The target is a bacterial MoaD/ThiS family protein: MALKIEVEFSPVFQTAFQSSSVLIELDEDEGTVKGLLRRLSSESEGKITSLLFEEGSDSVLPGLMVMVNNRMFTGPALNEQVVHLRDEDRVSLLYFVSGG

The starting antibody Fv, numbered sequentially along each chain: VH: QVQLQESGPGLVKPSQTLSLTCTVSGYTNDLLVYDNWIRQHPGKGLEWIGYIDYDGDTSYNPSLKSRVTISRDTSKNQFSLKLSSVTAADTAVYYCARERGGRFYWGQGTLVTVSS VL: DVVMTQSPLSLPVTLGQPASISCRSSQSLQNEYGLYYLEWFQQRPGQSPRLLIYGGPFRESGVPDRFSGSGSGTDFTLKISRVEAEDVGVYYCYQDYTTPFTFGQGTKLEIK

Computed backbone of the complex, before any changes:
Amino acid sequence: MALKIEVEFSPVFQTAFQSSSVLIELDEDEGTVKGLLRRLSSESEGKITSLLFEEGSDSVLPGLMVMVNNRMFTGPALNEQVVHLRDEDRVSLLYFVSGG
Amino acid sequence: QVQLQESGPGLVKPSQTLSLTCTVSGYTNDLLVYDNWIRQHPGKGLEWIGYIDYDGDTSYNPSLKSRVTISRDTSKNQFSLKLSSVTAADTAVYYCARERGGRFYWGQGTLVTVSS
Amino acid sequence: DVVMTQSPLSLPVTLGQPASISCRSSQSLQNEYGLYYLEWFQQRPGQSPRLLIYGGPFRESGVPDRFSGSGSGTDFTLKISRVEAEDVGVYYCYQDYTTPFTFGQGTKLEIK
């Protein structure tokens, strides 16, 4: 059973995907926010891995913000708890960047 | 793993240009990077000088009245500060600092004394 | 320019007791998602500054959990639940919401 997730990108990510959004199908065992981030890393052939994770690590970068529908999760929150996704969830990838 | 090191002359004469270079190890420049220069006058607080971002865009503290130039040499993973027309008031410890992905890394600092 | 005002500027504390440092910004530092462009740095005597707290309340890796950040609007607080000898130094708040980026005056924490 696959989860269909619509992912929206802030500008930092759009160049790697050449789109403002994509549709990602996750297996149930990938059905977490971190699972989605790992899939996006592999879909980019590793090009965005350093925008998502600490080098050589499964820890999400502190400046990454992930909105699931209308709920915001920060990198630290995603490192401390598992956030599950549901079919047809909308996920936005945002970045906390100096200069507001 | 990320380390920053300032280098440059510790003594500069009045009216000359102060020139410092920061060498960054551990990371290359990418979309998340903001590279800063910050200084601290003897016995005083911290003052932001300016940054250069990933795209090479700069922003400078207006208090320094366009005496500042910050630049990057991507091939050497270095960024530099030039402060023109220095006076004794520019004597300070100068720090380079990289912000990347919500992390903030400081160099060790280098004292620059402006004196004849 | 965003003015960052710290209080107190000098903070003598008895070892093992709590400490609290206030920082007020002259304008909101909050983005549209509710995160604050506010950092706290610690500068121990003779050392370069070190990041303690970022984005408002978030603790940097390797920072003891006795340090916490909080705040809303334009008022921010750094708390140390039990001051230790190694906590001596100057603490700065810093905004990176809009240029020029600015620091508070610093709060010198001492053991009395």
């Amino acid at each position: 059973m696959a989860l269909k997730i619509e992912v929206e990108f802030s500008p930092v990510f759009q160049t790697a995907f050449q789109s403002s959004s994509v549709l990602i199908e996750l297996d149930e065992d990938e059905g977490t926010v971190k699972g989605l981030l790992r899939r996006l890393s592999s879909e980019s052939e590793g090009k965005i891995t350093s925008l998502l994770f600490e080098e050589g690590s499964d820890s999400v970068l502190p400046g990454l913000m992930v909105m699931v529908n209308n709920r915001m999760f920060t990198g630290p929150a995603l490192n401390e708890q598992v956030v599950h996704l549901r079919d047809e969830d909308r996920v936005s990838l945002l970045y906390f960047v100096s200069g507001g | 793993q990320v380390q920053l090191q300032e280098s440059g002359p510790g003594l500069v004469k009045p009216s000359q240009t102060l020139s410092l270079t920061c060498t960054v190890s551990g990371y290359t420049n990418d979309l998340l990077v903001y590279d800063n220069w910050i200084r601290q006058h003897p016995g005083k607080g911290l003052e932001w000088i300016g940054y250069i971002d990933y795209d090479g865009d700069t922003s400078y503290n207006p208090s320094l009245k366009s005496r500042v130039t910050i630049s990057r040499d991507t091939s050497k993973n270095q960024f530099s500060l030039k402060l023109s027309s220095v006076t004794a008031a520019d004597t300070a410890v100068y720090y380079c600092a990289r912000e990347r992905g919500g992390r903030f890394y400081w160099g060790q600092g280098t004292l620059v004394t402006v004196s004849s | 320019d965003v003015v960052m005002t710290q209080s107190p500027l000098s903070l003598p504390v008895t070892l093992g007791q709590p400490a609290s440092i206030s920082c007020r910004s002259s304008q909101s530092l909050q983005n549209e998602y509710g995160l604050y462009y506010l950092e706290w740095f610690q500068q121990r005597p003779g050392q370069s500054p070190r990041l303690l707290i970022y984005g408002g309340p978030f603790r940097e890796s390797g920072v003891p959990d006795r340090f916490s950040g909080s705040g809303s609007g334009t008022d921010f607080t750094l708390k140390i639940s039990r001051v230790e000898a190694e906590d001596v130094g100057v603490y700065y708040c810093y905004q990176d919401y809009t240029t020029p980026f600015t620091f508070g005056q610093g709060t010198k924490l001492e053991i009395k």

All structures and binding outcomes here are predicted, not measured.

## Mutant 1

The edits are heavy tyrosine 34 to leucine, heavy glycine 101 to serine and light tyrosine 33 to aspartate. Heavy Tyr34 contacts target Val97 and Ser98, heavy Gly101 hydrogen-bonds to target Gly63 backbone to backbone, and light Tyr33 lies against target Met67, Met72 and Leu94.

Incorporating these edits is predicted to reduce affinity. No reliable pose emerges. Aspartate may suit that hydrophobic patch poorly, but no edit is isolated.

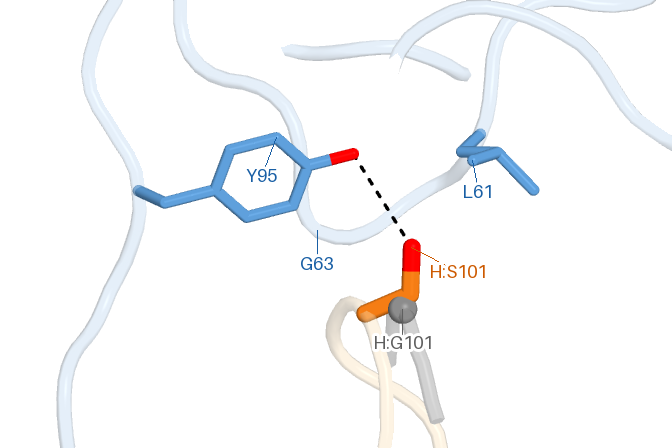
Heavy glycine 101 to serine near target Leu61, Gly63 and Tyr95, with old side chains gray, new ones orange and target residues blue. Here and below, any dashes link polar atoms that lie close in one sampled model; the discussion ignores those that don't recur across predictions.

## Mutant 2

Heavy glycine 101 becomes histidine, and heavy glycine 102, which grazes target Pro62 and Gly63, becomes arginine.

Relative to the starting design, this is a better predicted binder and becomes the best design so far. Heavy His101 keeps the backbone bond, contacts target Leu61 and hydrogen-bonds to target Tyr95. Heavy Arg102 meets target Gly63 and Phe96 and hydrogen-bonds to Ser98. Together they probably fill space the glycines left empty.

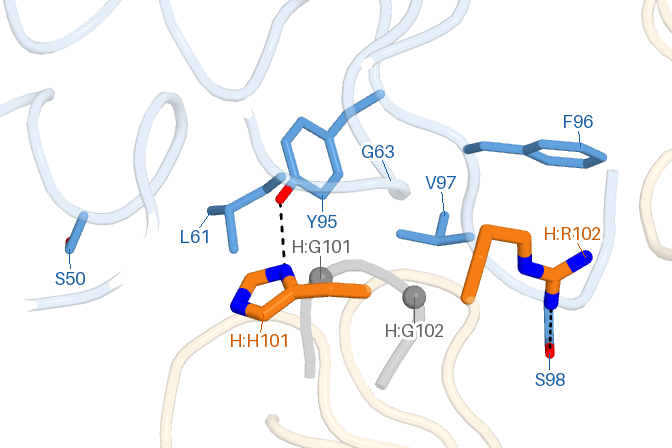
Heavy glycines 101 and 102 to histidine and arginine, near target Leu61, Gly63, Tyr95, Phe96 and Ser98.

## Mutant 3

Light phenylalanine 58, against target Met65 and Thr74, becomes tryptophan. Light aspartate 96, hydrogen-bonded to target Ser98 and Gly99, becomes leucine.

After these edits, the antibody is expected to bind far more loosely. Its placement is uncertain. Leucine's side chain cannot hydrogen-bond, and tryptophan may crowd its site.

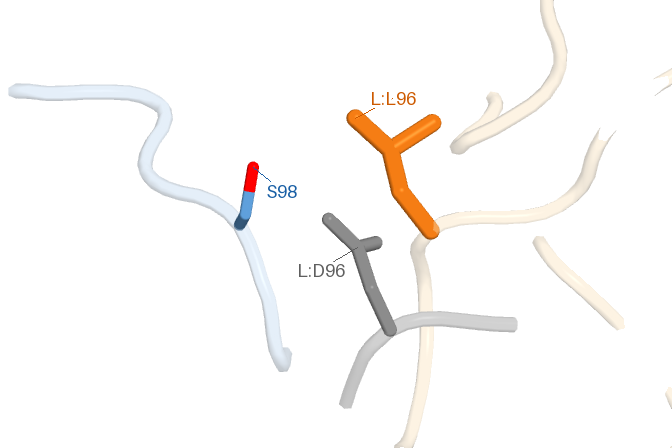
Light aspartate 96 to leucine beside target Ser98.

## Mutant 4

Light tyrosine 37 becomes asparagine. The tyrosine touches target Phe96, Ser98 and Gly100 and hydrogen-bonds to the Val97 backbone.

Predicted affinity is about the same, and the tyrosine stays. Asparagine retains the Phe96 contact and the hydrogen bond, suggesting the ring is dispensable.

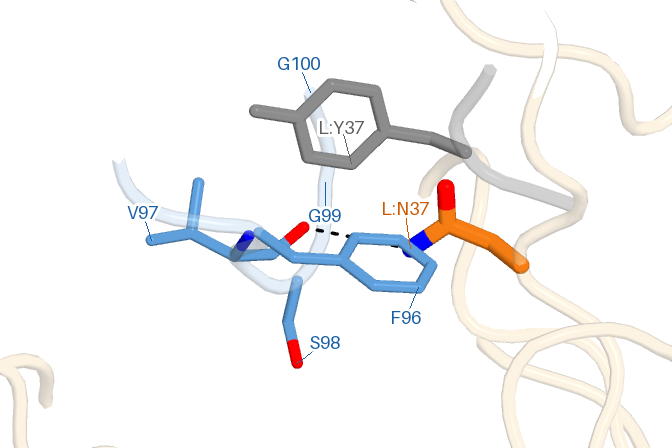
Light tyrosine 37 to asparagine along target Phe96 to Gly100.

## Mutant 5

Heavy arginine 102, the partner of target Gly63, Phe96 and Ser98, becomes tyrosine. Light tyrosine 54, which contacts target Pro62 and Phe96 and hydrogen-bonds to the Pro62 backbone, becomes methionine.

The pair appears highly detrimental to predicted binding. No dependable pose remains, perhaps because two supports around target Phe96 change together.

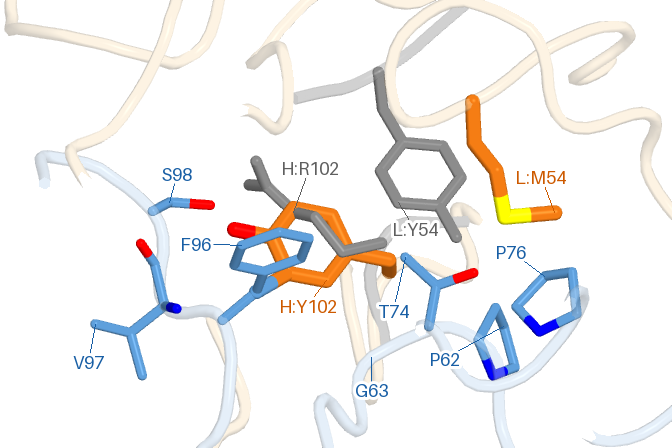
Heavy arginine 102 to tyrosine and light tyrosine 54 to methionine, near target Pro62, Phe96 and Ser98.

## Mutant 6

Light phenylalanine 101, resting on target Ser98 and Gly99, becomes isoleucine.

This edit is predicted to reduce affinity. Isoleucine makes no lasting contact, probably because it is too short to reach the target's tail.

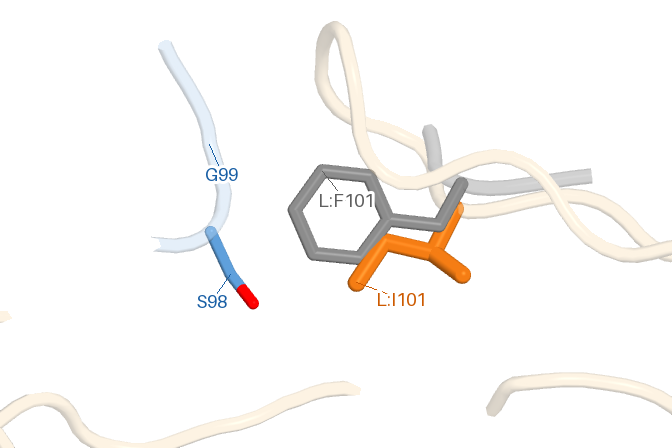
Light phenylalanine 101 to isoleucine beside target Ser98 and Gly99.

## Mutant 7

Heavy valine 33, without a regular target contact, becomes alanine. Heavy tyrosine 34, now touching target Ser98 and hydrogen-bonding to its backbone, becomes threonine.

The result is a better predicted binder, and both edits carry forward. Threonine still touches Ser98 and alanine stays clear. Three hydrogen bonds to the tail disappear, so the contacts do not explain the gain.

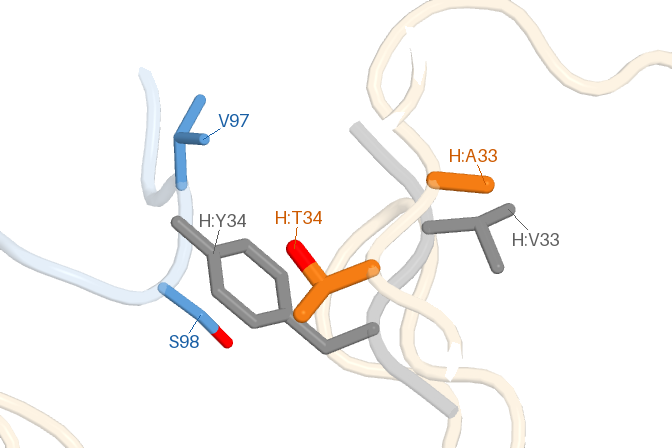
Heavy tyrosine 34 to threonine and valine 33 to alanine, near target Val97 and Ser98.

## Mutant 8

Light asparagine 31, which brushes target Gly100, becomes serine. So does light aspartate 96, the partner of target Ser98 and Gly99.

The antibody likely binds far more loosely, the prediction says. Light Ser31 skims target Phe96. Light Ser96 keeps both hydrogen bonds but loses the packing on target Ser98. Aspartate's size or charge may matter, though neither edit is tested alone.

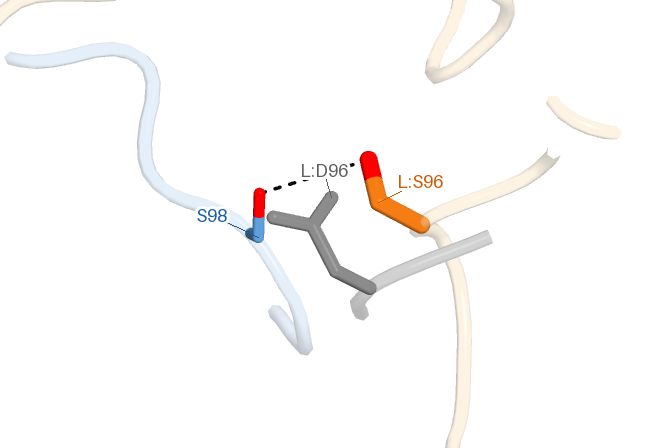
Light aspartate 96 to serine beside target Ser98.

## Mutant 9

Heavy histidine 101 becomes tyrosine. The histidine contacts target Leu61 and hydrogen-bonds to Gly63 and Tyr95.

Computed affinity is lower. Tyrosine keeps the packing and backbone bond and also reaches target Leu51, but loses the hydrogen bond to Tyr95. That bond may matter more than extra bulk.

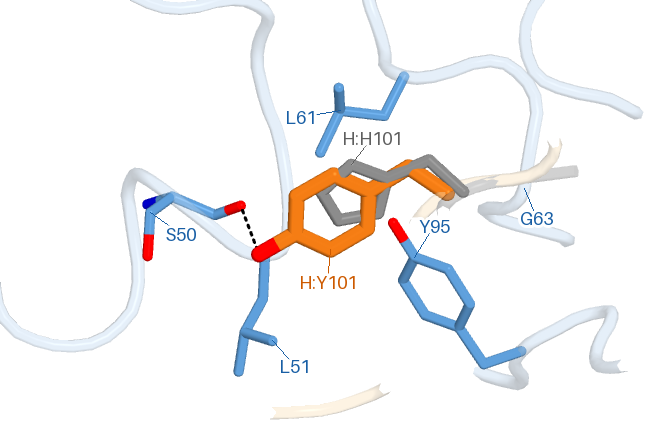
Heavy histidine 101 to tyrosine among target Leu51, Leu61, Gly63 and Tyr95.

## Mutant 10

The edits are heavy threonine 28 to isoleucine and heavy asparagine 29 to serine. Neither old residue touches the target consistently.

They appear detrimental to predicted binding. The new residues make no steady contact either, leaving the loss unexplained.

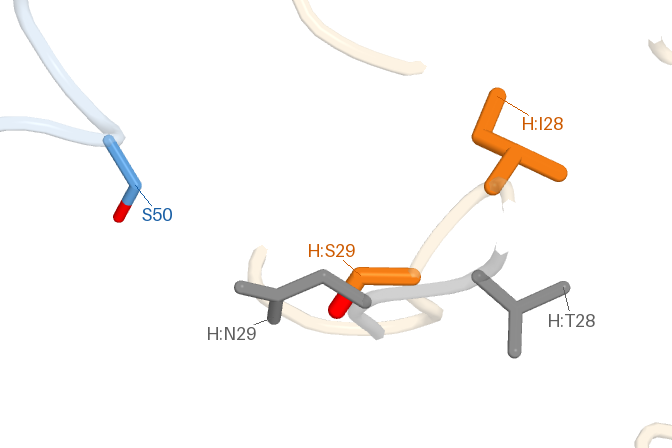
Heavy asparagine 29 to serine and threonine 28 to isoleucine, with target Ser50.

## Mutant 11

Light asparagine 31, just touching target Gly100, becomes proline. Light tyrosine 54, against target Pro62 and Phe96, becomes phenylalanine.

These edits are expected to reduce affinity. Light Phe54 still meets target Pro62 but loses the backbone hydrogen bond and the Phe96 contact. Light Pro31 grazes target Phe96, while light Tyr33 and Leu35 lose hydrophobic contacts. The missing hydroxyl or a reshaped loop could be responsible.

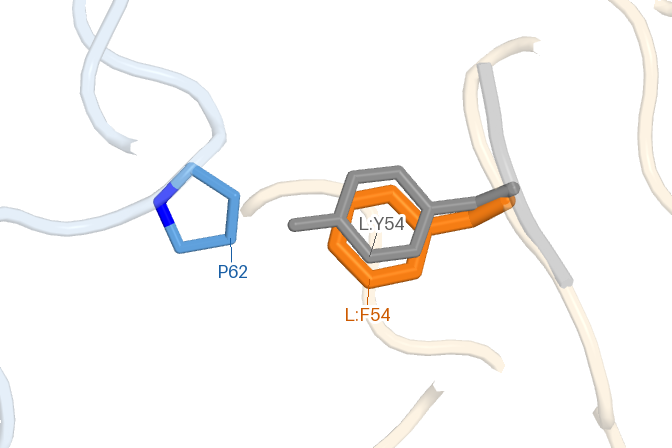
Light tyrosine 54 to phenylalanine beside target Pro62, with the old binder overlaid on the new pose.

## Mutant 12

Heavy tyrosine 27, hydrogen-bonded to target Glu55, becomes alanine. Light glycine 55, in slight contact with target Phe96, becomes leucine.

Relative to the best design so far, this is a poorer predicted binder. Alanine loses Glu55, leucine only brushes target Met65, and heavy Arg102 loses its bond to target Ser98. Either loss may contribute.

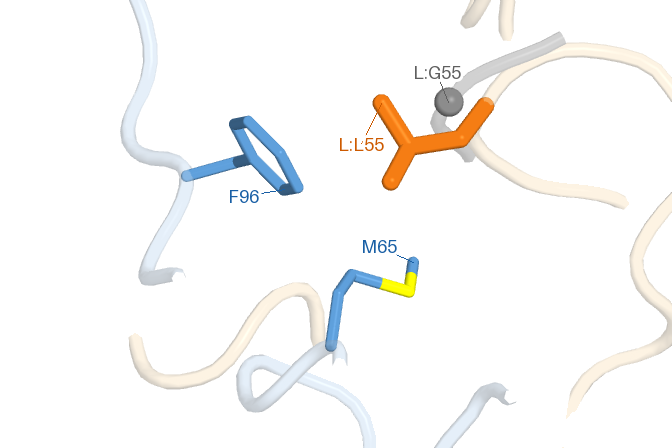
Light glycine 55 to leucine near target Met65 and Phe96.

## Mutant 13

The edits are heavy threonine 28 to isoleucine, light glutamate 60 to tyrosine and light threonine 99 to serine. None of the old residues has a stable target contact.

The antibody is predicted to bind tighter, and all three carry forward. Of the new residues, only light Tyr60 reaches the target, grazing Pro62. Light Tyr37 regains its bond to target Val97, which may help, although mutants 8 and 10 also regain it and fare worse.

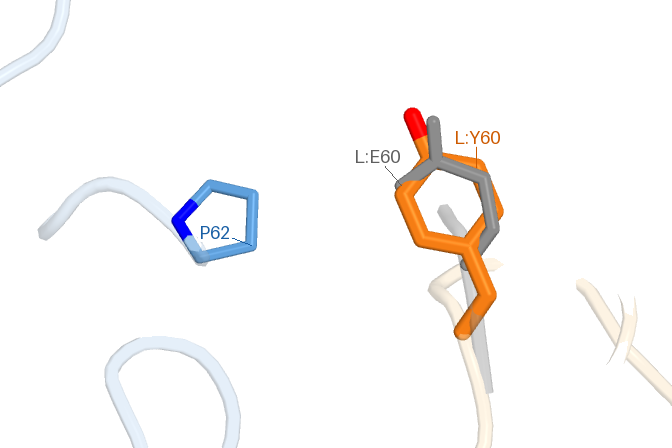
Light glutamate 60 to tyrosine near target Pro62.

## Mutant 14

Light tyrosine 97, lying against target Gly100, becomes phenylalanine.

Modelled affinity is essentially the same, and tyrosine is retained. Phenylalanine makes the same contact, so the hydroxyl seems unnecessary.

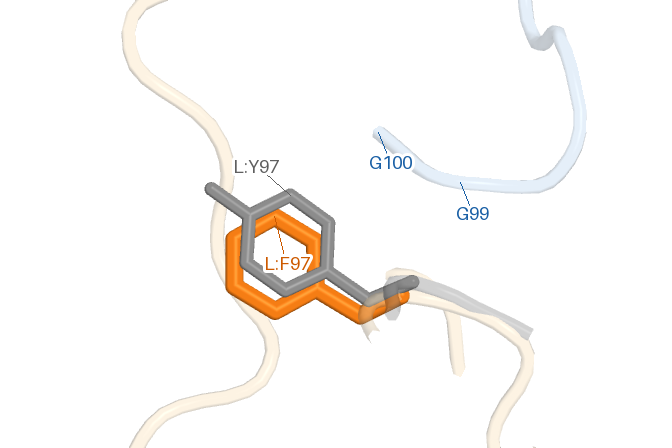
Light tyrosine 97 to phenylalanine beside target Gly99 and Gly100.

## Mutant 15

Heavy arginine 100, by now without a persistent target contact, becomes glutamine.

The edit appears beneficial to predicted binding and is kept. Glutamine also stays clear of the target. Heavy Leu31 gains contact with target Leu51, while heavy Tyr27 loses its bond to target Glu55. The benefit is probably indirect, perhaps from removing a charge near heavy Arg102 and Arg103.

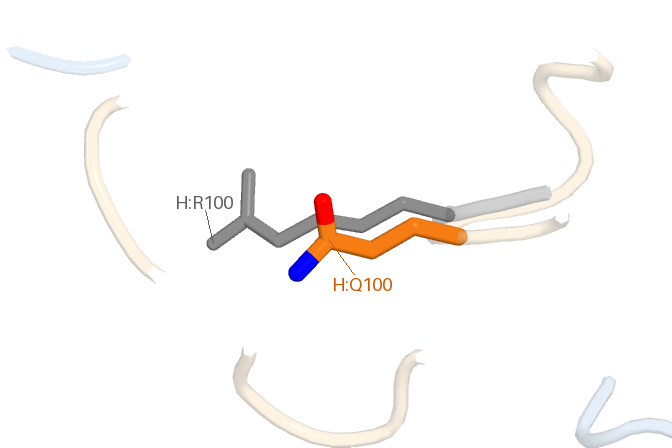
Heavy arginine 100 to glutamine, with no target residue close enough to draw.

## The resulting design

Mutant 15 is the best overall, with a confidently modelled interface and far better predicted binding than the start: VH: QVQLQESGPGLVKPSQTLSLTCTVSGYINDLLATDNWIRQHPGKGLEWIGYIDYDGDTSYNPSLKSRVTISRDTSKNQFSLKLSSVTAADTAVYYCAREQHRRFYWGQGTLVTVSS VL: DVVMTQSPLSLPVTLGQPASISCRSSQSLQNEYGLYYLEWFQQRPGQSPRLLIYGGPFRYSGVPDRFSGSGSGTDFTLKISRVEAEDVGVYYCYQDYTSPFTFGQGTKLEIK

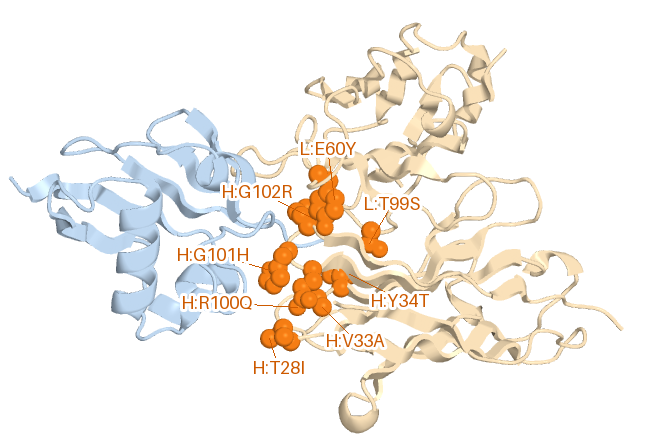
The final complex, with the target pale blue, the binder pale orange and changed side chains as orange spheres.

The predictions favor enclosing the target's tail, Phe96 to Gly100. Target Ser98 takes hydrogen bonds from heavy Glu99, heavy Arg102 and light Asp96, while light Phe101 and an aromatic ring at light 97 cover the tail's end. Tyrosine or asparagine serves at light 37, and threonine suffices at heavy 34.

Around target Leu61 to Gly63, they favor side chains that both pack and hydrogen-bond: histidine at heavy 101, arginine at heavy 102 and tyrosine at light 54. Heavy Arg103 forms a salt bridge with target Glu54. Heavy Leu31 and Leu32 cover target Leu51, and light Tyr33, Leu35 and Phe58 cover the hydrophobic surface around target Met65 and Leu94. Neutral glutamine is preferred to arginine at heavy 100.

The predictions argue against isoleucine at light 101 and tyrosine at heavy 101. Replacing light Asp96 or Tyr54 also looks risky, though that evidence comes only from combined edits.